# A minibinder at the surface of inosine/xanthosine triphosphatase

We start with a helical minibinder of 94 residues, set against the enzyme inosine/xanthosine triphosphatase.

Starting design: MTQQELLDLMNEVMANPSPEALEDMRELFAGGGDPTDPDFLEVIEELSKFYTIEEMKKEIKDAERDVALSNNPNDERYLFFAQTALLFLEKRAQ

Target: MIVIVASNNPVKIAAVRTAFLACMSGPPCEVRGTYADSGVSDQPISDDETREGARNRAMDAKRREPDADYWVGLEGGIATIDDSLQAFAWMAVCDPHGRIGMARSATLPLPPAIKDLVDGGMELGDANDRVFKTVNSKQGGGAFGLLTDGRYTREGIYAQTVALALVPLLHPLFESRHSL

A model of the two together, with the target as the first chain:
Amino acid sequence: MIVIVASNNPVKIAAVRTAFLACMSGPPCEVRGTYADSGVSDQPISDDETREGARNRAMDAKRREPDADYWVGLEGGIATIDDSLQAFAWMAVCDPHGRIGMARSATLPLPPAIKDLVDGGMELGDANDRVFKTVNSKQGGGAFGLLTDGRYTREGIYAQTVALALVPLLHPLFESRHSL
Amino acid sequence: MTQQELLDLMNEVMANPSPEALEDMRELFAGGGDPTDPDFLEVIEELSKFYTIEEMKKEIKDAERDVALSNNPNDERYLFFAQTALLFLEKRAQ
């Protein structure tokens, strides 16, 4: 079985591999990356834009690497909900039959100081660097690990979300009434 | 691209460095990159084969976002490899 990840980032490839190993039975799958275009902005700022980006990446990966069994798009995004800046990701999985399973990750609330900088036009990475250096310059760490005291990682959340995106493709209750 | 081609490109850039180019080289290696990494040339060659310059620029933006949300060393290592691959793609286009 061949799974194409719509990214060459090894962290994303590993998250997809973990999810497929957990959800798929049978022989080991080959999981490899490809470039894919999201068709959305470099930093999606809404739930809908992030979801569209994940779908577009999966479909572009299928166009680039058609001789595979599954194609996985991963898109990170942010959105403001009740004056709280939230970070999350959408996952899209395309199967050989053209069906697409989709799921959104749990959201991570970001500190108000990061929201203020981002609302002011600063890139999320720069805002994170500024705020996290003033709080924890010696420990390093991205938002997931730092803000959760290491309980969750971006890779772990992504693997869980890919596994959830597989549910509509694998569970018999999602089959059409005509197949019953 | 071979290891020798990488070294030749680096030497060509260094032969008549502008102050900006010299600073860019320092930042590239200070950003946690290691040109002695055994996977360095293999990853650079792979990225250089399958990306246009514009596609690599988009990949770098995505990798920067990934680093912002994660302190996994492999996210930072990938960003460095992508930035280096862009330099090679731009050099080949000249």

Every structure and outcome here comes from computational prediction of the interface, with nothing measured.

Helix 4 lies along a charged stretch of the target. Binder E55 pairs with target R64, binder K58 with target D37, and binder R65 with target E75, while binder D62 and D66 share target K12. The following loop passes target R154, and helix 5 meets target N8 through V11.

Each variant is built on the best design so far, which we call the template. Mutations are always in the binder.

## Helix 4, its loop and the earlier helices

We begin with A68V+L69A+S70T, or in our notation A68→V + L69→A + S70→T. The A68 backbone hydrogen-bonds to target N128, L69 grazes target L124, F144 and their neighbours, and S70 rests against target R154. If these mutations are made, the binder is predicted to bind far worse. No reliable placement emerges, and we cannot apportion the damage from this variant.

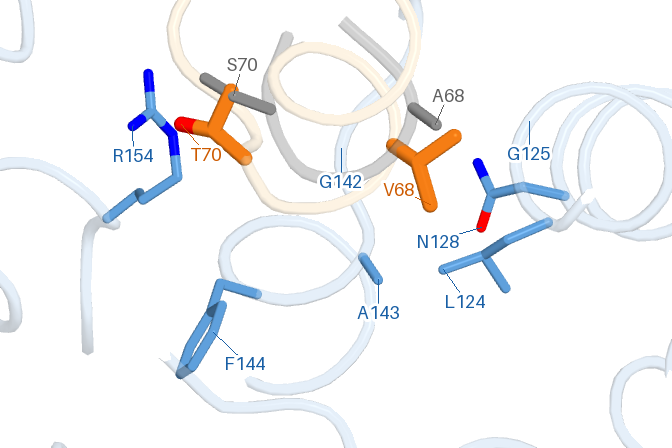
S70→T and A68→V near target N128, F144 and R154, with old side chains gray, new ones orange and target residues blue. Throughout, dashed lines are the polar contacts of just the one model drawn; the description keeps to bonds found in a majority of the models.

E23→A changes a helix 2 residue with no lasting target contact. In the prediction, this variant behaves like the template. Alanine makes no steady contact either, which probably explains the indifference.

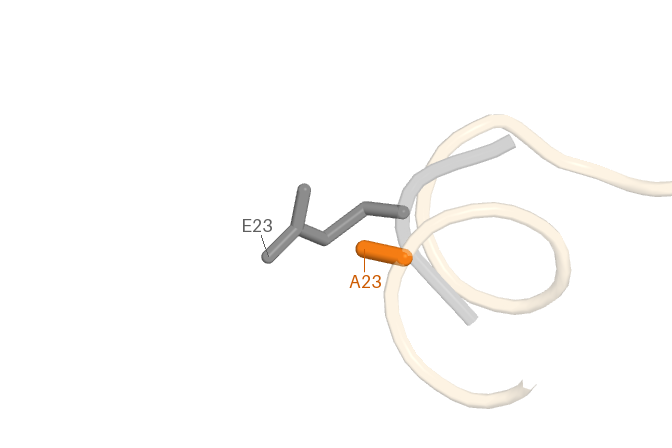
E23→A, with no target residue near enough to draw.

Next is E55→V + K61→N + S70→L. E55 lies against target Y35 and pairs with target R64, K61 touches target D42, and S70 meets target R154. Versus the template, this is predicted to be a much weaker binder. It finds no convincing pose. Lost charges or a crowded loop could each be responsible.

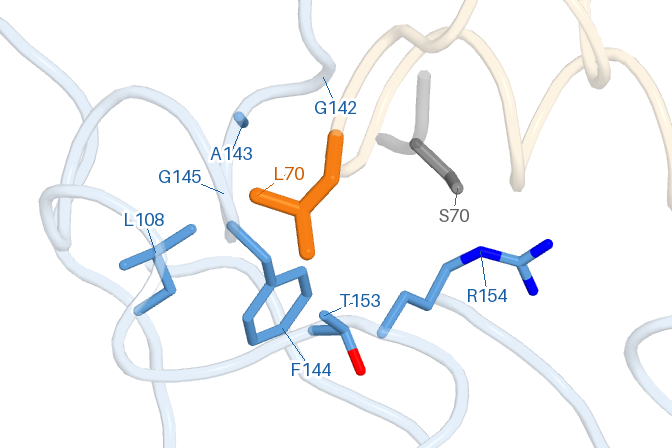
S70→L laid onto the earlier pose, near target G142, F144 and R154.

In E12→G + M14→F + L47→I, the first two positions have no steady partner, and L47 just brushes target N8. For predicted binding, the combination is inconsequential. I47 loses that touch and binder S70 eases off target R154, while binder K61 pairs with target E123 and binder L69 meets target F144. These shifts may cancel.

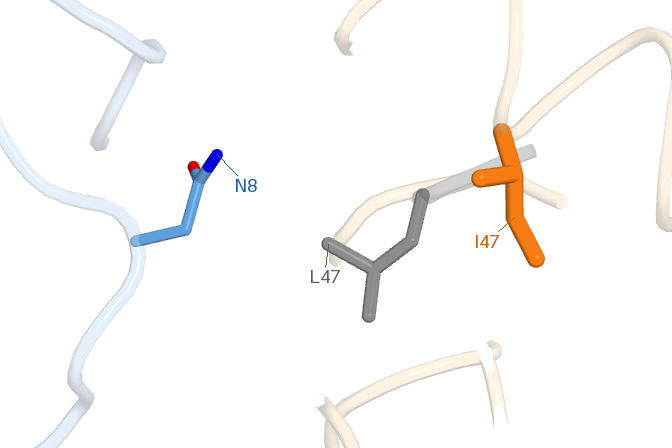
L47→I beside target N8.

Now take S70→T alone, at the residue against target R154. If we make it, we expect far worse binding. The binder has no dependable pose. Threonine adds only a methyl group, so this loop may have little tolerance for branching near its backbone. This mutation alone could account for our first result.

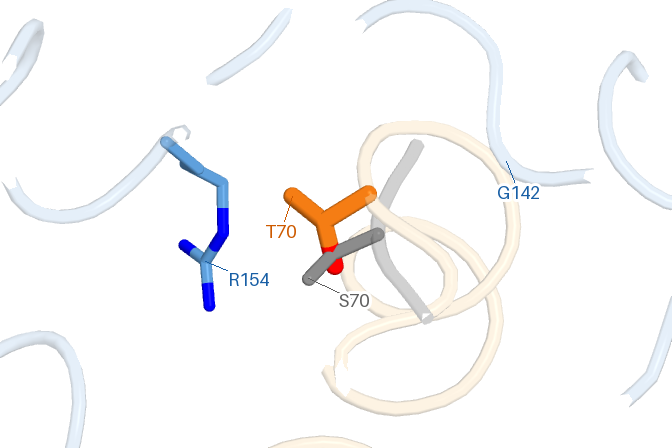
S70→T beside target G142 and R154.

Consider D62→E + R65→N + A68→F. D62 pairs with target K12 and R57, R65 engages target D42, Q43 and E75, and A68 bonds to target N128. The variant is modelled as a compromised binder. E62 keeps its salt bridges, and F68 reaches target L110, I114 and L124. But N65 holds only a hydrogen bond to target Q43, and binder E55 loses its bridge to target R64. The polar losses may outweigh the new hydrophobic contact.

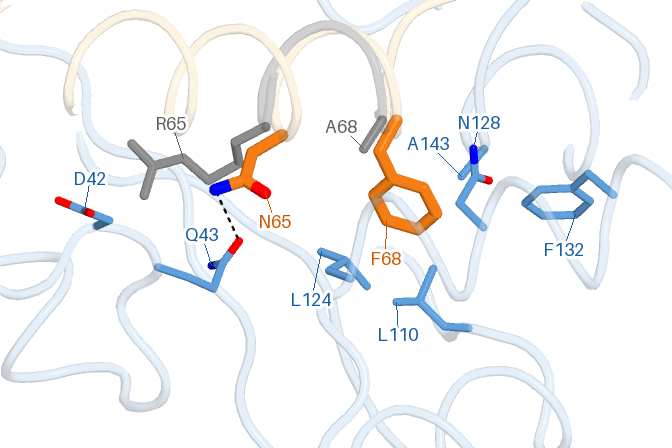
A68→F and R65→N among target D42, Q43, L110, L124 and N128.

E59→R + D62→N + L69→F again alters the partner of target K12 and R57, along with residues lightly touching target Y35 and F144. Against the template, this is computed to be a far weaker binder, with no trustworthy placement. Removing negative charge near basic target residues is a plausible cause, though the larger ring could also interfere.

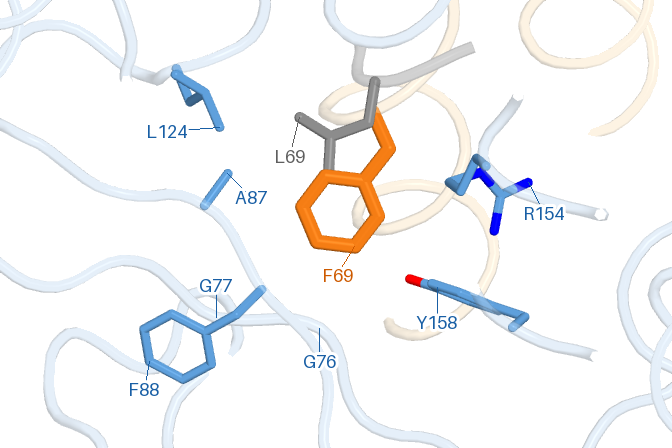
L69→F laid onto the earlier pose, near target A87, L124, R154 and Y158.

## The outer scaffold and the contacts around target R154

Q4→N + P17→F + E23→A changes residues that have no regular contact with the target. For predicted binding, the set is beneficial, and it becomes our template. The new side chains make no steady contact either, but binder A68 and L69 settle against target N128 and F144, respectively. That suggests an indirect effect. E23→A was neutral alone, and we cannot single out either of the others.

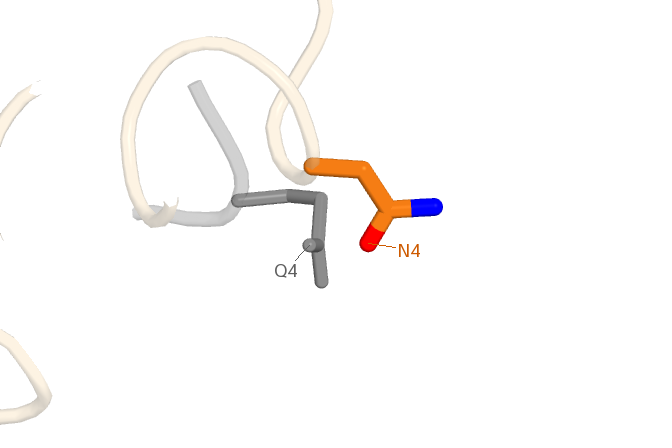
Q4→N, with no target residue within drawing range.

D75→L replaces a helix 5 aspartate that hydrogen-bonds to target N9, touches target V11 and pairs with target R154. If leucine goes here, the binder is expected to bind far worse. No clear pose survives. Leucine can supply neither the charge nor the hydrogen bond, which is the likely reason.

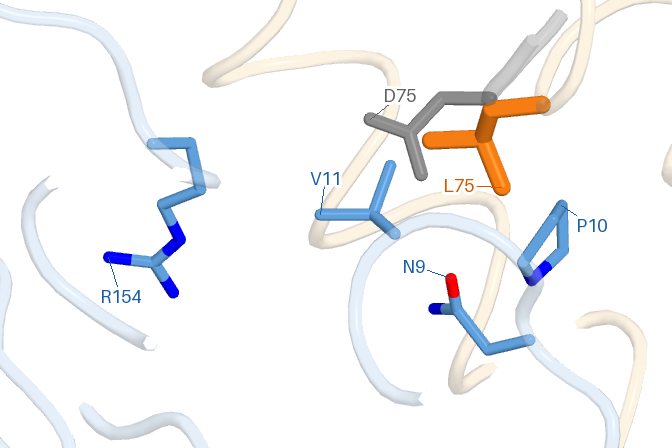
D75→L beside target N9, P10, V11 and R154.

With S70→Y, we return to the serine against target R154, whose backbone now also bonds to that of target G142. This variant is modelled as a severely compromised binder. Tyrosine reaches target F144 and hydrogen-bonds to target Y158 and the F88 backbone. However, the pose shifts, and binder A68 and L69 lose their backbone bonds to target A143 and F144. The ring apparently makes room at its neighbours' expense.

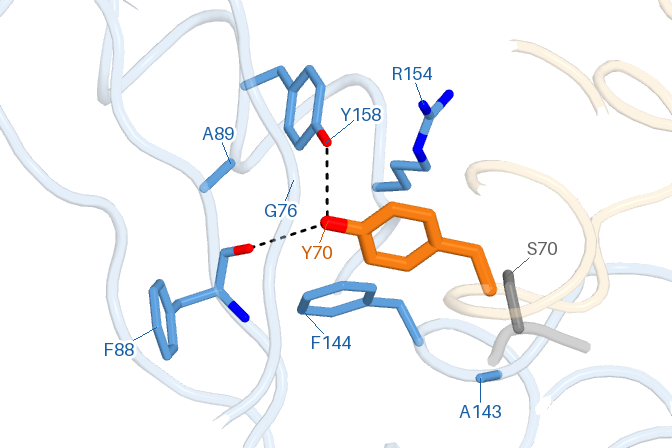
S70→Y near target F88, F144, R154 and Y158, with the old binder laid onto the new pose.

D34→E lengthens a loop residue that has no steady target partner. Versus the template, it is predicted to be the stronger binder, so we carry it forward. E34 gains no partner itself, yet binder Q3, L7 and F50 now meet target R32, P10 and T34, respectively. A small adjustment of the fold or its seating may be at work.

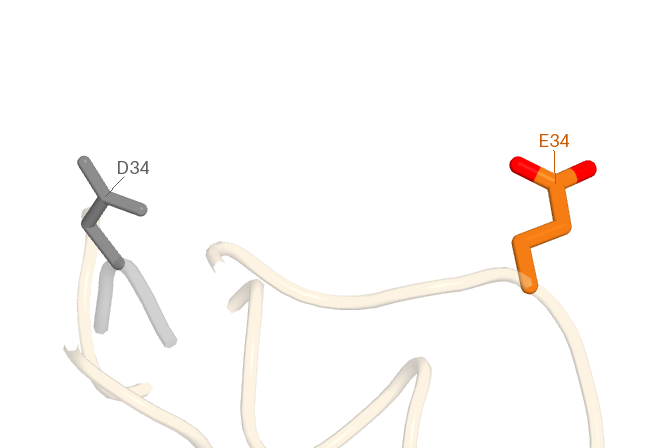
D34→E, with the old binder laid onto the new pose and no target residue close enough to show.

S70→A removes a hydroxyl from a residue that, in this template, touches target R154 and hydrogen-bonds to target E155. For predicted binding, this is very harmful. Alanine keeps only the backbone bond to target G142, and binder Y51 loses its hydrogen bond to target N8. Taken with the larger replacements, this suggests the site needs both serine's compactness and its polarity.

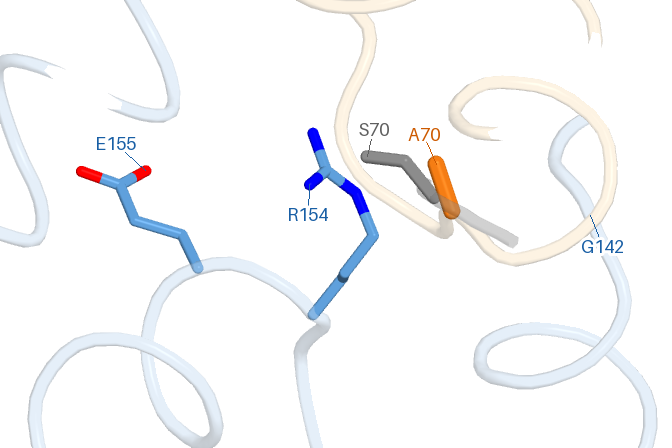
S70→A beside target G142, R154 and E155.

## The helices around target N8 to K12 and Y35

E59→D shortens a side chain that skims target S7, N8 and Y35. If it is made on this template, the binder is predicted to bind far worse. D59 sits against target Y35, while binder Q3 and F50 let go of target R32 and T34. These modest changes do not explain so large a drop.

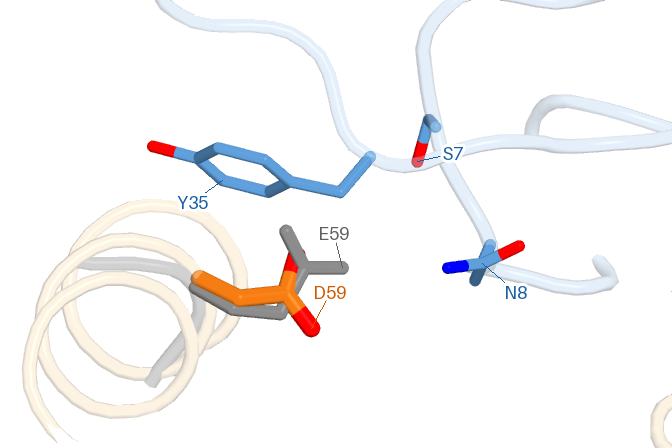
E59→D near target S7, N8 and Y35.

D66→Q neutralizes an acid that pairs with target K12 and R154 and hydrogen-bonds to target N9. The variant behaves as a compromised binder in the prediction. Glutamine still touches target K12 and hydrogen-bonds to target R154 and Y158, but those neutral contacts probably cannot replace the salt bridges.

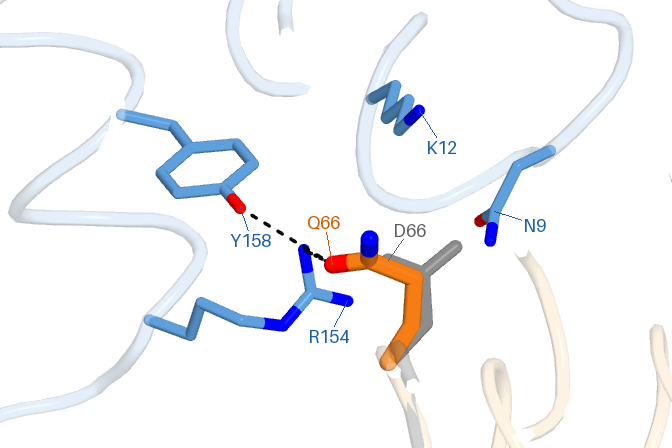
D66→Q among target N9, K12, R154 and Y158.

I44→G removes a helix 3 side chain with no persistent target contact. Versus the template, this is predicted to be a far stronger binder, and it becomes the new template. G44 has no steady partner either. Binder N4 now meets target R32, while the binder's Q3 and F50 contacts disappear. The helices may settle differently, but the contacts leave the gain unexplained.

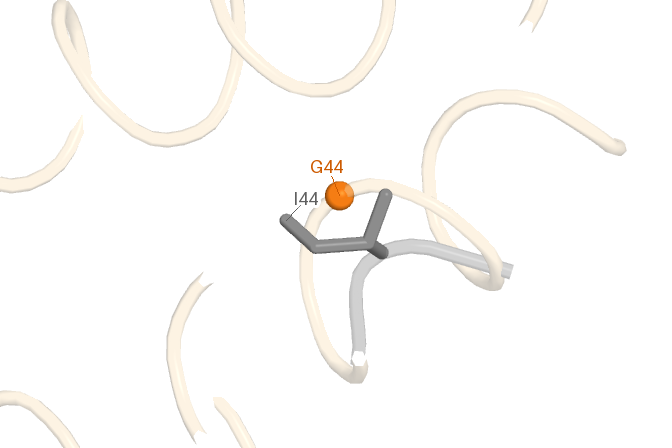
I44→G, with no target residue near enough to appear.

We now make E59→D on this template, where glutamate again only skims target S7, N8 and Y35. For predicted binding, it is inconsequential, and the template stays. D59 again rests against target Y35, binder L47 meets target N8, and binder N71 leaves target T153. The cost of this mutation evidently depends on the design around it.

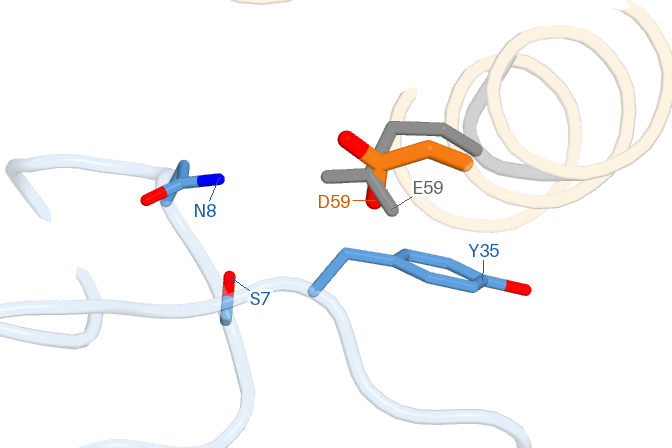
E59→D beside target S7, N8 and Y35.

In N4→D + M14→F + Y78→F, N4 hydrogen-bonds to target E30 and touches target R32, M14 meets target P10, and Y78 covers target N8, N9 and P10. If all are made, we expect equally good binding, so the template is unchanged. Both phenylalanines preserve the packing, suggesting that the tyrosine hydroxyl is dispensable. D4 still touches target R32 but trades its hydrogen bond for a like charge near target E30.

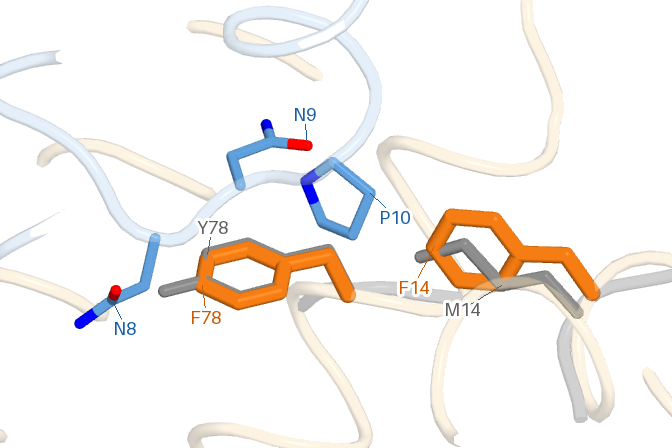
Y78→F and M14→F beside target N8, N9 and P10.

## The whole interface

The best design carries Q4→N + P17→F + E23→A + D34→E + I44→G. It is predicted to bind far better than the start, with a confidently modelled interface.

Final design: MTQNELLDLMNEVMANFSPEALADMRELFAGGGEPTDPDFLEVGEELSKFYTIEEMKKEIKDAERDVALSNNPNDERYLFFAQTALLFLEKRAQ

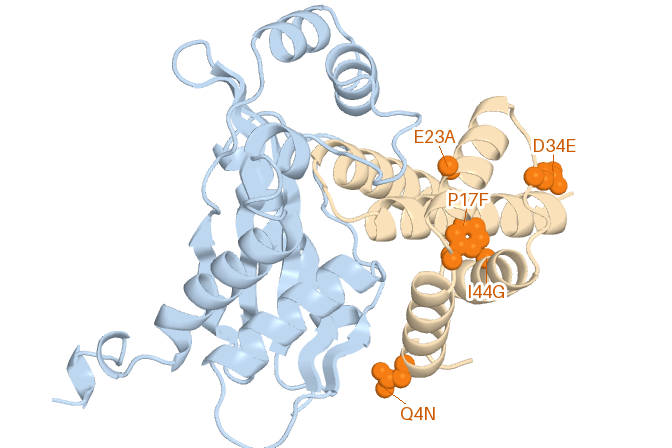
The final complex, with the target pale blue, the binder pale orange and side chains that differ from the start as orange spheres.

So what does this target want? The predictions favor acids at binder positions 62, 66 and 75, facing the target's basic K12, R57 and R154. The evidence is most direct for D66 and D75, each changed alone. They also favor keeping binder E55 and R65 for their salt bridges, though we see those changed only in combination.

At binder position 70 they favor serine, with A68 and L69 beside it holding backbone bonds to target A143 and F144. Against target N8 to P10, either tyrosine or phenylalanine appears to serve at binder position 78.

The predictions argue against neutralizing the central acids, and against branching, enlarging or trimming that serine, even when a larger side chain adds contacts. Every retained mutation lies at a position with no steady target contact when it is changed, so what they favor overall is preserving the charged helix and its loop while varying the scaffold around them.